# Interface changes in a minibinder against a Nevskiaceae phosphatase-like domain

The starting design was a helical minibinder of 67 residues, modelled with its second and third helices against the target. The target was a beta-lactamase hydrolase-like protein phosphatase-like domain-containing protein from Nevskiaceae, or possibly one domain of it. All structures and binding changes were computed, not measured in the laboratory.

Target sequence: MSTSQEIWLDIPNFCTPGTGLCTGGHPKPEQLMEAKEKGVRKIVNLCPPGETPGYNEGEIVKQLGMDYINIPIAGAADLSVENAKALAAAVADTCCGPILVHCASGNRVGALFALKAHFVEGKSVEAAIEDGRAHGLKAMEPVVRQLLGG

Starting design: SLAEILKAIIEIAAEEGEDPDIMEKIADKVEPMVFMANDKDLSAEERAELIRMLFKLYDKIQERRRQ

In silico complex, binder last:
Amino acid sequence: MSTSQEIWLDIPNFCTPGTGLCTGGHPKPEQLMEAKEKGVRKIVNLCPPGETPGYNEGEIVKQLGMDYINIPIAGAADLSVENAKALAAAVADTCCGPILVHCASGNRVGALFALKAHFVEGKSVEAAIEDGRAHGLKAMEPVVRQLLGG
Amino acid sequence: SLAEILKAIIEIAAEEGEDPDIMEKIADKVEPMVFMANDKDLSAEERAELIRMLFKLYDKIQERRRQ
């Protein structure tokens, strides 16, 4: 039995939507180490710089030997087609190992994946929301529906 | 606004009483409000403090789920 693509991390709202991605809330430094040990090759952080108190996540991720990308999503204005395209580019290549996309609770991650599904991949609003849910969209769903349907 | 967010927290605490999921309910209410607020509704310092509170709530929620 192959075990290649499924990892688990004890972070808030952890999801494994398939295809070499995992999503969730904020990992602590110990969990970033665990992610590396479990094969994660890249961290995509949607938290604005300074939102995470006490350490520089980018420096830790790079010291662990993973790639790091920050796509800051601070508020509703940052849920944009430009940032959805940035996400699409950031997660396009999972051949070298799993990619973890995270924010504080996983909700901003799910929201941006919904925008990617709708605007970049051309999915219907309902299919895009379902894709967002697979990537952690929960409490933010009404915000995303307003953006996509309004 | 900060006042609207605090009112929402107080209402949840008053209405839910001893609900074991009260921290999740508070976080679910507050996070979208912080996200949708503009600079006139929340200052940068107010936003940062609310985000730190949310991180503490998520930590506590996760800790309880381990039990």
């Amino acid at each position: 039995m192959s075990t290649s693509q499924e990892i688990w991390l004890d972070i808030p709202n952890f999801c494994t939507p398939g295809t070499g991605l995992c999503t969730g809330g904020h990992p602590k430094p110990e969990q970033l180490m665990e992610a590396k040990e479990k094969g994660v090759r890249k961290i995509v952080n949607l938290c604005p710089p300074g939102e995470t108190p006490g350490y520089n996540e980018g420096e830790i991720v790079k010291q662990l030997g993973m790639d790091y990308i920050n796509i800051p999503i601070a508020g509703a204005a940052d849920l944009s087609v430009e940032n959805a395209k940035a996400l699409a580019a950031a997660v396009a290549d999972t051949c070298c190992g799993p990619i973890l996309v995270h924010c504080a609770s996983g909700n901003r991650v799910g929201a941006l994946f919904a925008l990617k599904a709708h605007f970049v991949e051309g999915k219907s609003v309902e299919a895009a929301i379902e894709d967002g849910r697979a990537h952690g969209l929960k409490a933010m769903e009404p915000v995303v529906r307003q953006l996509l349907g309004g | 606004s900060l006042a609207e967010i605090l009112k929402a927290i107080i209402e949840i605490a008053a209405e839910e009483g001893e609900d074991p999921d009260i921290m999740e309910k508070i976080a679910d209410k507050v996070e979208p409000m912080v996200f949708m607020a503009n600079d006139k509704d929340l200052s940068a310092e107010e936003r940062a403090e609310l985000i730190r509170m949310l991180f503490k709530l998520y930590d506590k929620i996760q800790e309880r789920r381990r039990q």

On binder helix 2, F35 lay in a largely nonpolar patch around target A76 and M140, and E31 hydrogen-bonded to target S105. Helix 3 ran across a more polar surface that included target E51, H26, K28 and D10. Each mutant was made from, and compared with, the best design so far, termed the template.

## Contacts along both helices

The first mutant was D28F/F55H. Binder D28 had touched target A139, and F55 had lain against target H26, E51 and A104. The pair was predicted to boost binding greatly and became the template. F28 reached target K138 as well as A139. H55 kept the old contacts and added target T52 and a hydrogen bond to E51, while binder R52 gained target E51 and P53. A polar ring may suit this surface better than phenylalanine, although neither change was tested alone.

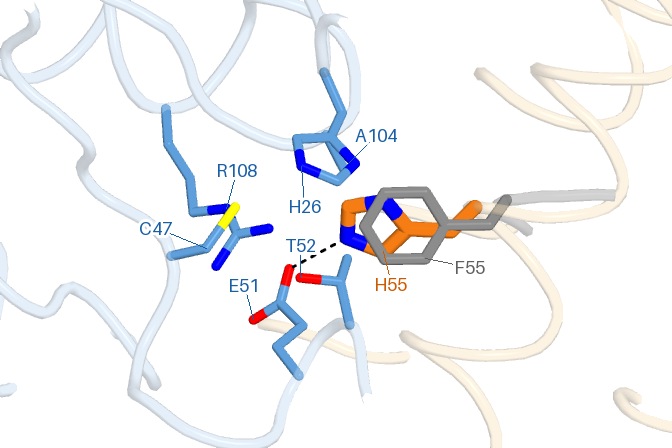
F55H, with the old side chain in gray, the new one in orange, and target residues including H26, E51, T52 and A104 in blue. Each close-up shows one of several predicted models, with close polar atoms joined by dashes; the description keeps to bonds found in a majority of the models.

M36F/R52M replaced a methionine touching target A76 and V143 and an arginine touching target E51 and P53. It was computed to be highly unfavorable. F36 added target L79 and M140, but M52 retained only P53. Crowding by the ring or loss of positive charge near target E51 could have been responsible.

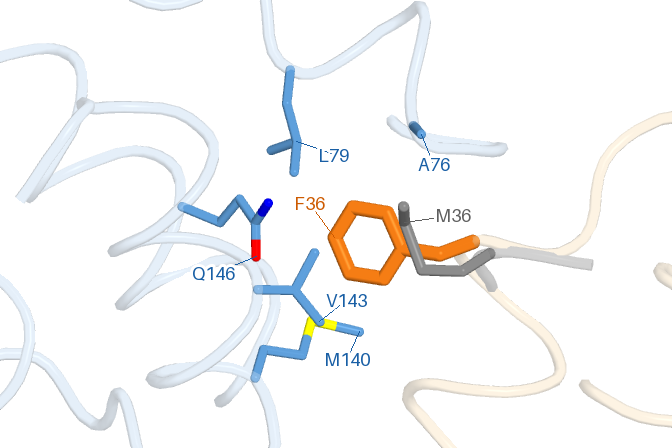
M36F among target A76, L79, M140 and V143.

## The surface around target P12 and S105

Y58R/Q62G altered Y58, which rested on target S105, and Q62, which touched target P12 and hydrogen-bonded to D10. The mutant was predicted to be severely damaging. It could not be placed reliably, so its contacts were unknown. Glycine cannot make that side-chain hydrogen bond and may also have weakened the helix.

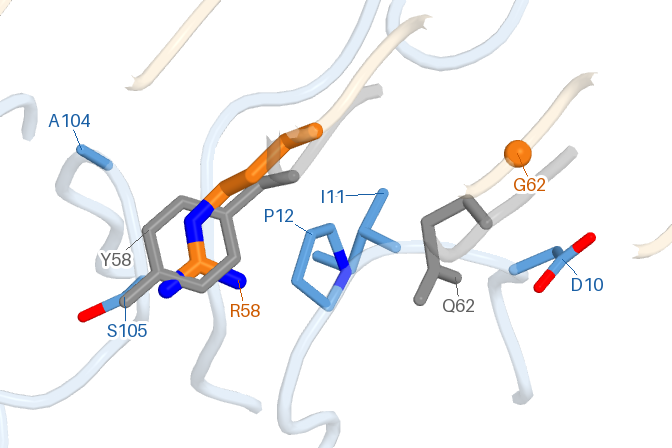
Y58R/Q62G near target D10, P12 and S105.

Y58F/Q62L made the same neighbors of target S105, P12 and D10 nonpolar. This was expected to hurt considerably. F58 touched target P12 and S105, while L62 touched target I11 and P12 but had no bond to D10. Binder F35 also lost target A76. The added nonpolar contact probably did not compensate for the polar groups removed.

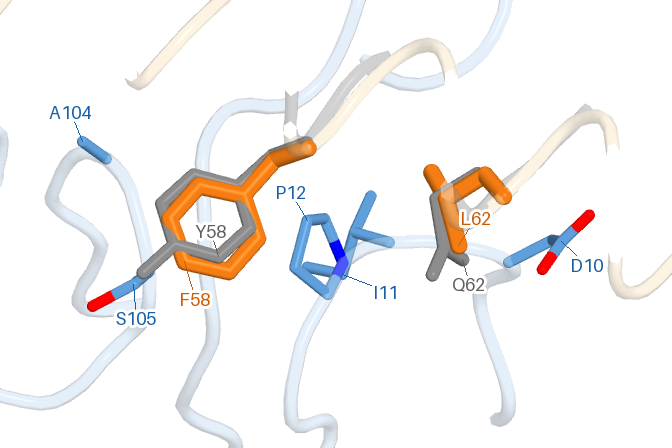
Y58F/Q62L beside target D10, I11, P12 and S105.

## The patches around target A139, E51 and A76

In F28V/H55L, aliphatic residues replaced the ring on target K138 and A139 and the histidine bonded to target E51. The changes were predicted to diminish binding sharply. No dependable bound arrangement emerged, though leucine's inability to form that hydrogen bond offered one possible reason.

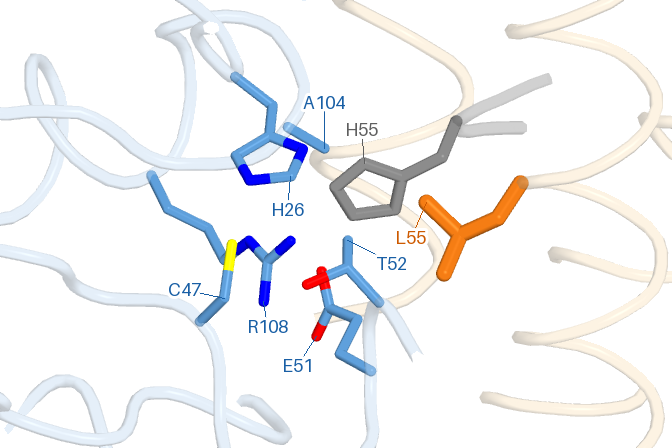
H55L, laid onto the template's pose, near target H26, E51, T52 and A104.

F28N/I51T put polar residues where F28 had met target K138 and A139 and binder I51 had met target E51. It was predicted to be tolerated, with about no change, and the template was retained. N28 still touched target A139, and T51 still touched target E51. A new salt bridge from binder E24 to target K138 may have offset the loss of the ring.

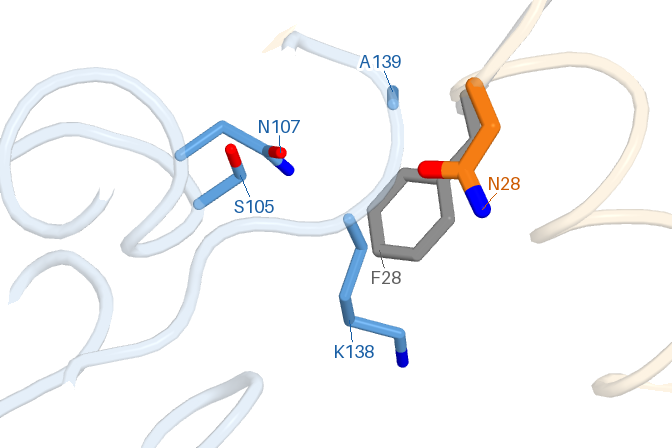
F28N beside target S105, N107, K138 and A139.

G17P/M36L changed a loop glycine with no persistent target contact and the methionine on target A76 and V143. The combination was computed to be strongly unfavorable. P17 gained no lasting contact, and L36 kept only target V143. This small difference did not clearly explain the result, and proline may have strained the binder's loop.

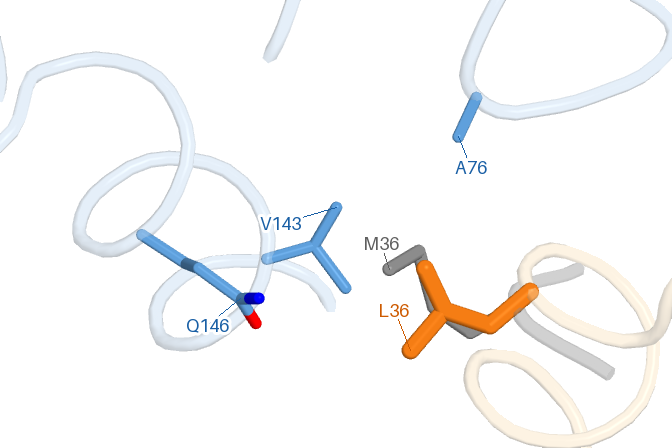
M36L near target A76, V143 and Q146.

F35L/D59F altered the ring lying against target I73 through A76, L79, R108 and M140, along with the aspartate paired with target K28. It was expected to hurt badly, and its position on the target was uncertain. Phenylalanine at 59 cannot form the salt bridge, a plausible cause that this pair did not isolate.

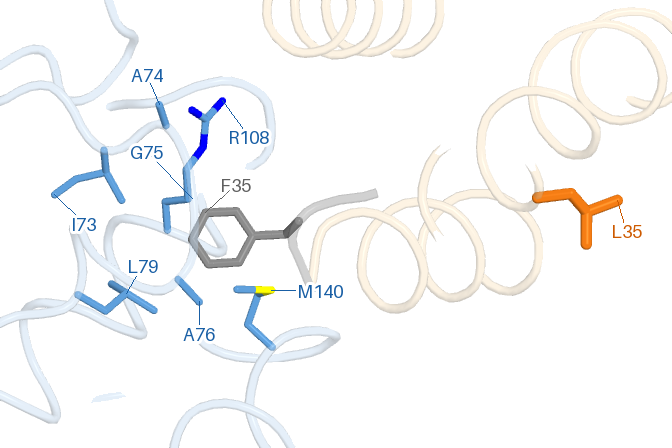
F35L, superimposed on the template's pose, among target G75, A76, R108 and M140.

H55N/D59Q placed amides at the positions bonded to target E51 and K28. These changes were predicted to be very damaging. N55 touched only target A104, whereas Q59 lay against target K28 and hydrogen-bonded to the backbone of H26. Polarity alone apparently could not replace the histidine's reach, the aspartate's charge, or both.

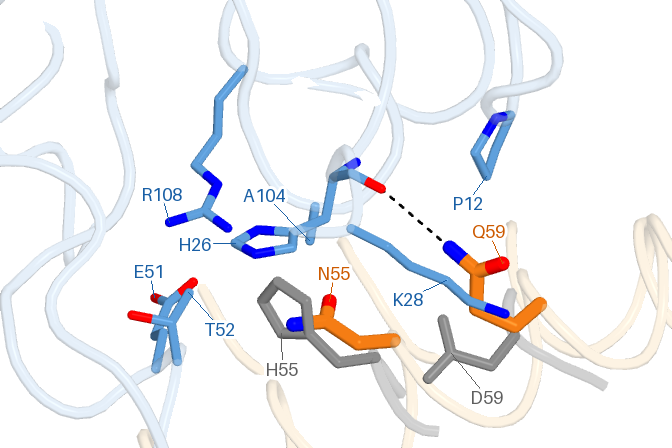
H55N/D59Q with target H26, K28, E51 and A104.

F28T/Y58F removed the ring on target K138 and A139 and the hydroxyl of the tyrosine on target S105. The mutant was predicted to diminish binding. T28 kept only target A139, while F58 touched target A104 and S105. Both mutants containing Y58F fared worse, which suggested a role for the hydroxyl, though each carried a second change.

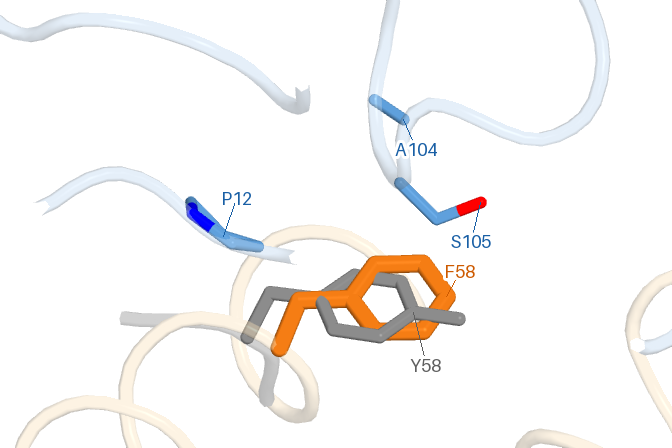
Y58F beside target P12, A104 and S105.

F35L/M36L changed adjacent residues that together covered the patch around target A76, M140 and V143. It was computed to be roughly neutral and was not carried forward. L35 touched just target R108 and M140, and L36 kept target A76 and V143. The aromatic ring's broader contacts thus seemed dispensable in this combination.

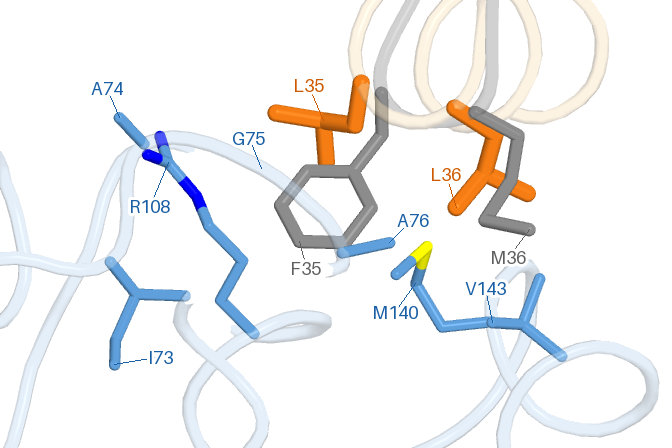
F35L/M36L against target A76, R108, M140 and V143.

H55R/R66Y replaced the histidine bonded to target E51 and the arginine paired with target D10. The result was computed to be markedly unfavorable. R55 retained only target H26 and A104, and Y66 found no stable partner. The binder shifted, separating its P32 from target A139 and breaking the bridge from its D59 to target K28. Losing polar anchors may have let helix 3 slip.

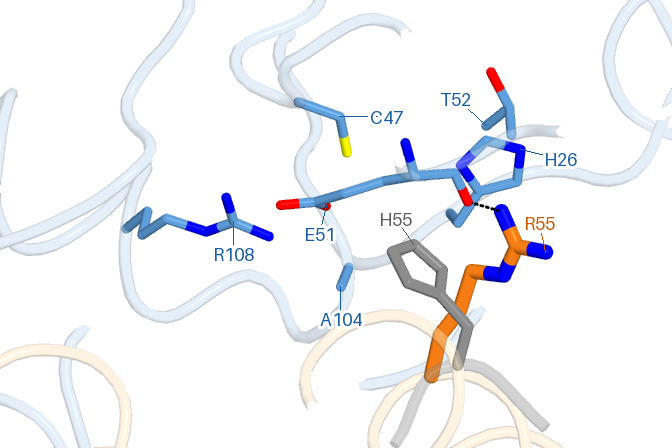
H55R near target H26, E51, T52 and A104.

F28W/R52I enlarged the ring on target K138 and A139 and removed the arginine on target E51 and P53. It was expected to hurt substantially. W28 kept the same partners, but I52 only grazed target E51, and binder H55 lost its packing against target E51 and T52. R52 may therefore have helped seat helix 3, although a cost from tryptophan could not be excluded.

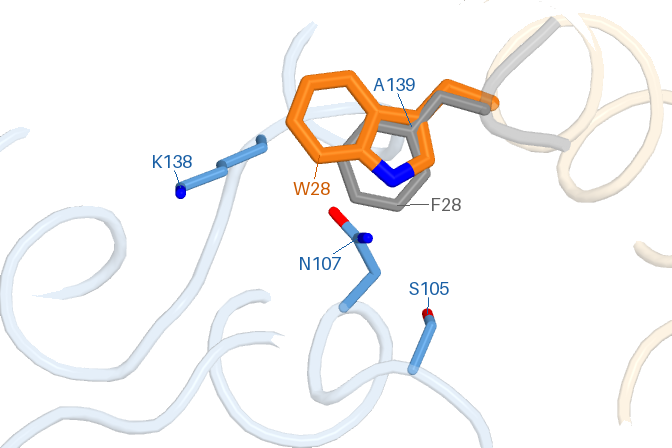
F28W beside target S105, N107, K138 and A139.

F35L/M36I again changed the two residues covering target A76, M140 and V143. This mutant was predicted to be advantageous and became the template. L35 touched target G75, R108 and M140, and its backbone hydrogen-bonded to that of target A76. I36 touched target A76 and V143. Only position 36 distinguished it from F35L/M36L, so isoleucine was preferred to leucine in this setting, perhaps because its β-branched shape let L35 settle more closely.

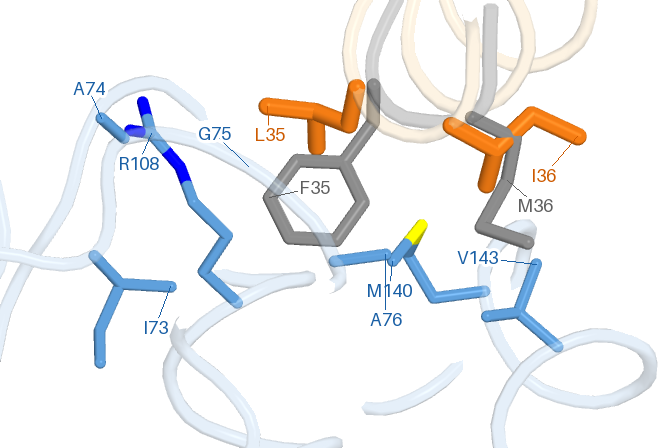
F35L/M36I against target G75, A76, R108, M140 and V143.

## The margins of the interface

N38S/A48L changed a loop residue and a helix 3 residue, neither in sustained contact with the target. It was predicted to diminish binding greatly. The complex could not be modelled with confidence, and the contacts offered no explanation.

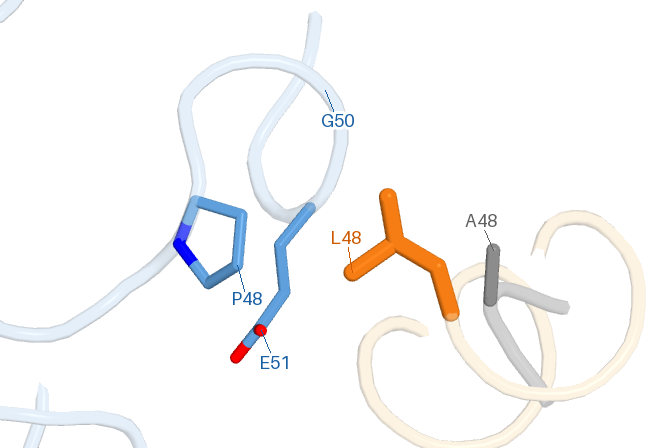
A48L, laid onto the template's pose, near target P48, G50 and E51.

V30T/P32V altered V30, which had no regular target partner, and P32, which rested on target A139. The pair was predicted to be highly damaging. No reliable placement was found. A more polar residue at 30 or the loss of proline's backbone constraint might have reshaped helix 2.

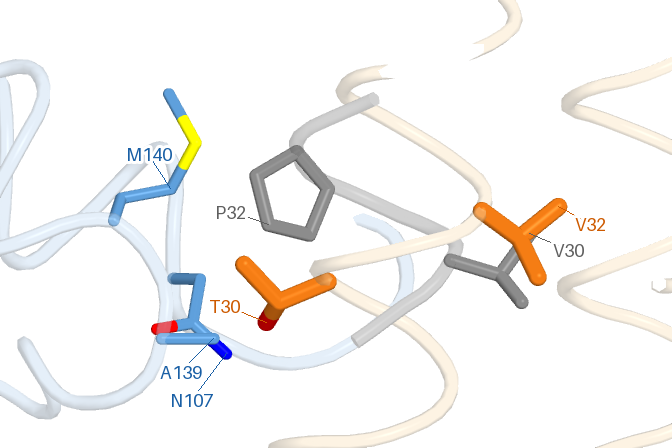
V30T/P32V, superimposed on the template's pose, near target N107, A139 and M140.

## The interface as a whole

The best design carried D28F/F35L/M36I/F55H. Together, these changes were predicted to boost binding greatly over the starting design, and the interface was modelled with confidence.

Final design: SLAEILKAIIEIAAEEGEDPDIMEKIAFKVEPMVLIANDKDLSAEERAELIRMLHKLYDKIQERRRQ

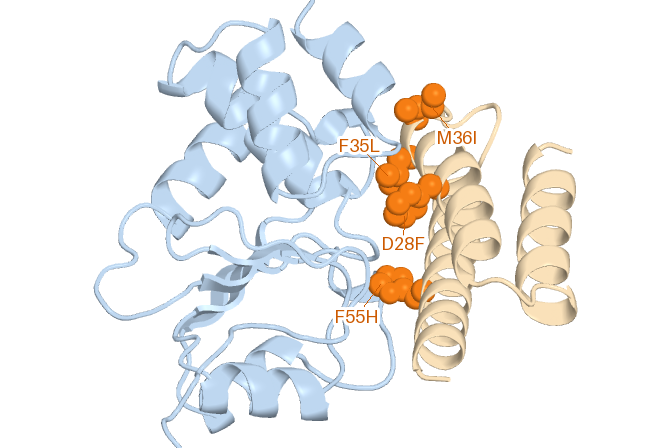
The final complex, with the target in pale blue, the binder in pale orange, and side chains that differ from the start as orange spheres.

On binder helix 2, the predictions favored medium-sized aliphatic residues, L35 with I36, against the patch around target A76, M140 and V143. F28 and P32 covered target A139, and E31 hydrogen-bonded to target S105. A ring at 28 appeared optional, since asparagine was tolerated there alongside I51T.

On helix 3, they favored matched polar groups: R52 and a hydrogen-bonding H55 at target E51, an acidic D59 at target K28, Y58 at target S105, and Q62 and a basic R66 at target D10. Every mutant that replaced one of these residues fared worse, even when it gained nonpolar contacts. The predictions also disfavored mutants with an aromatic residue at 36, altered loops or no proline at 32. Because changes came in pairs, these cautions applied more firmly to the combinations than to any single residue.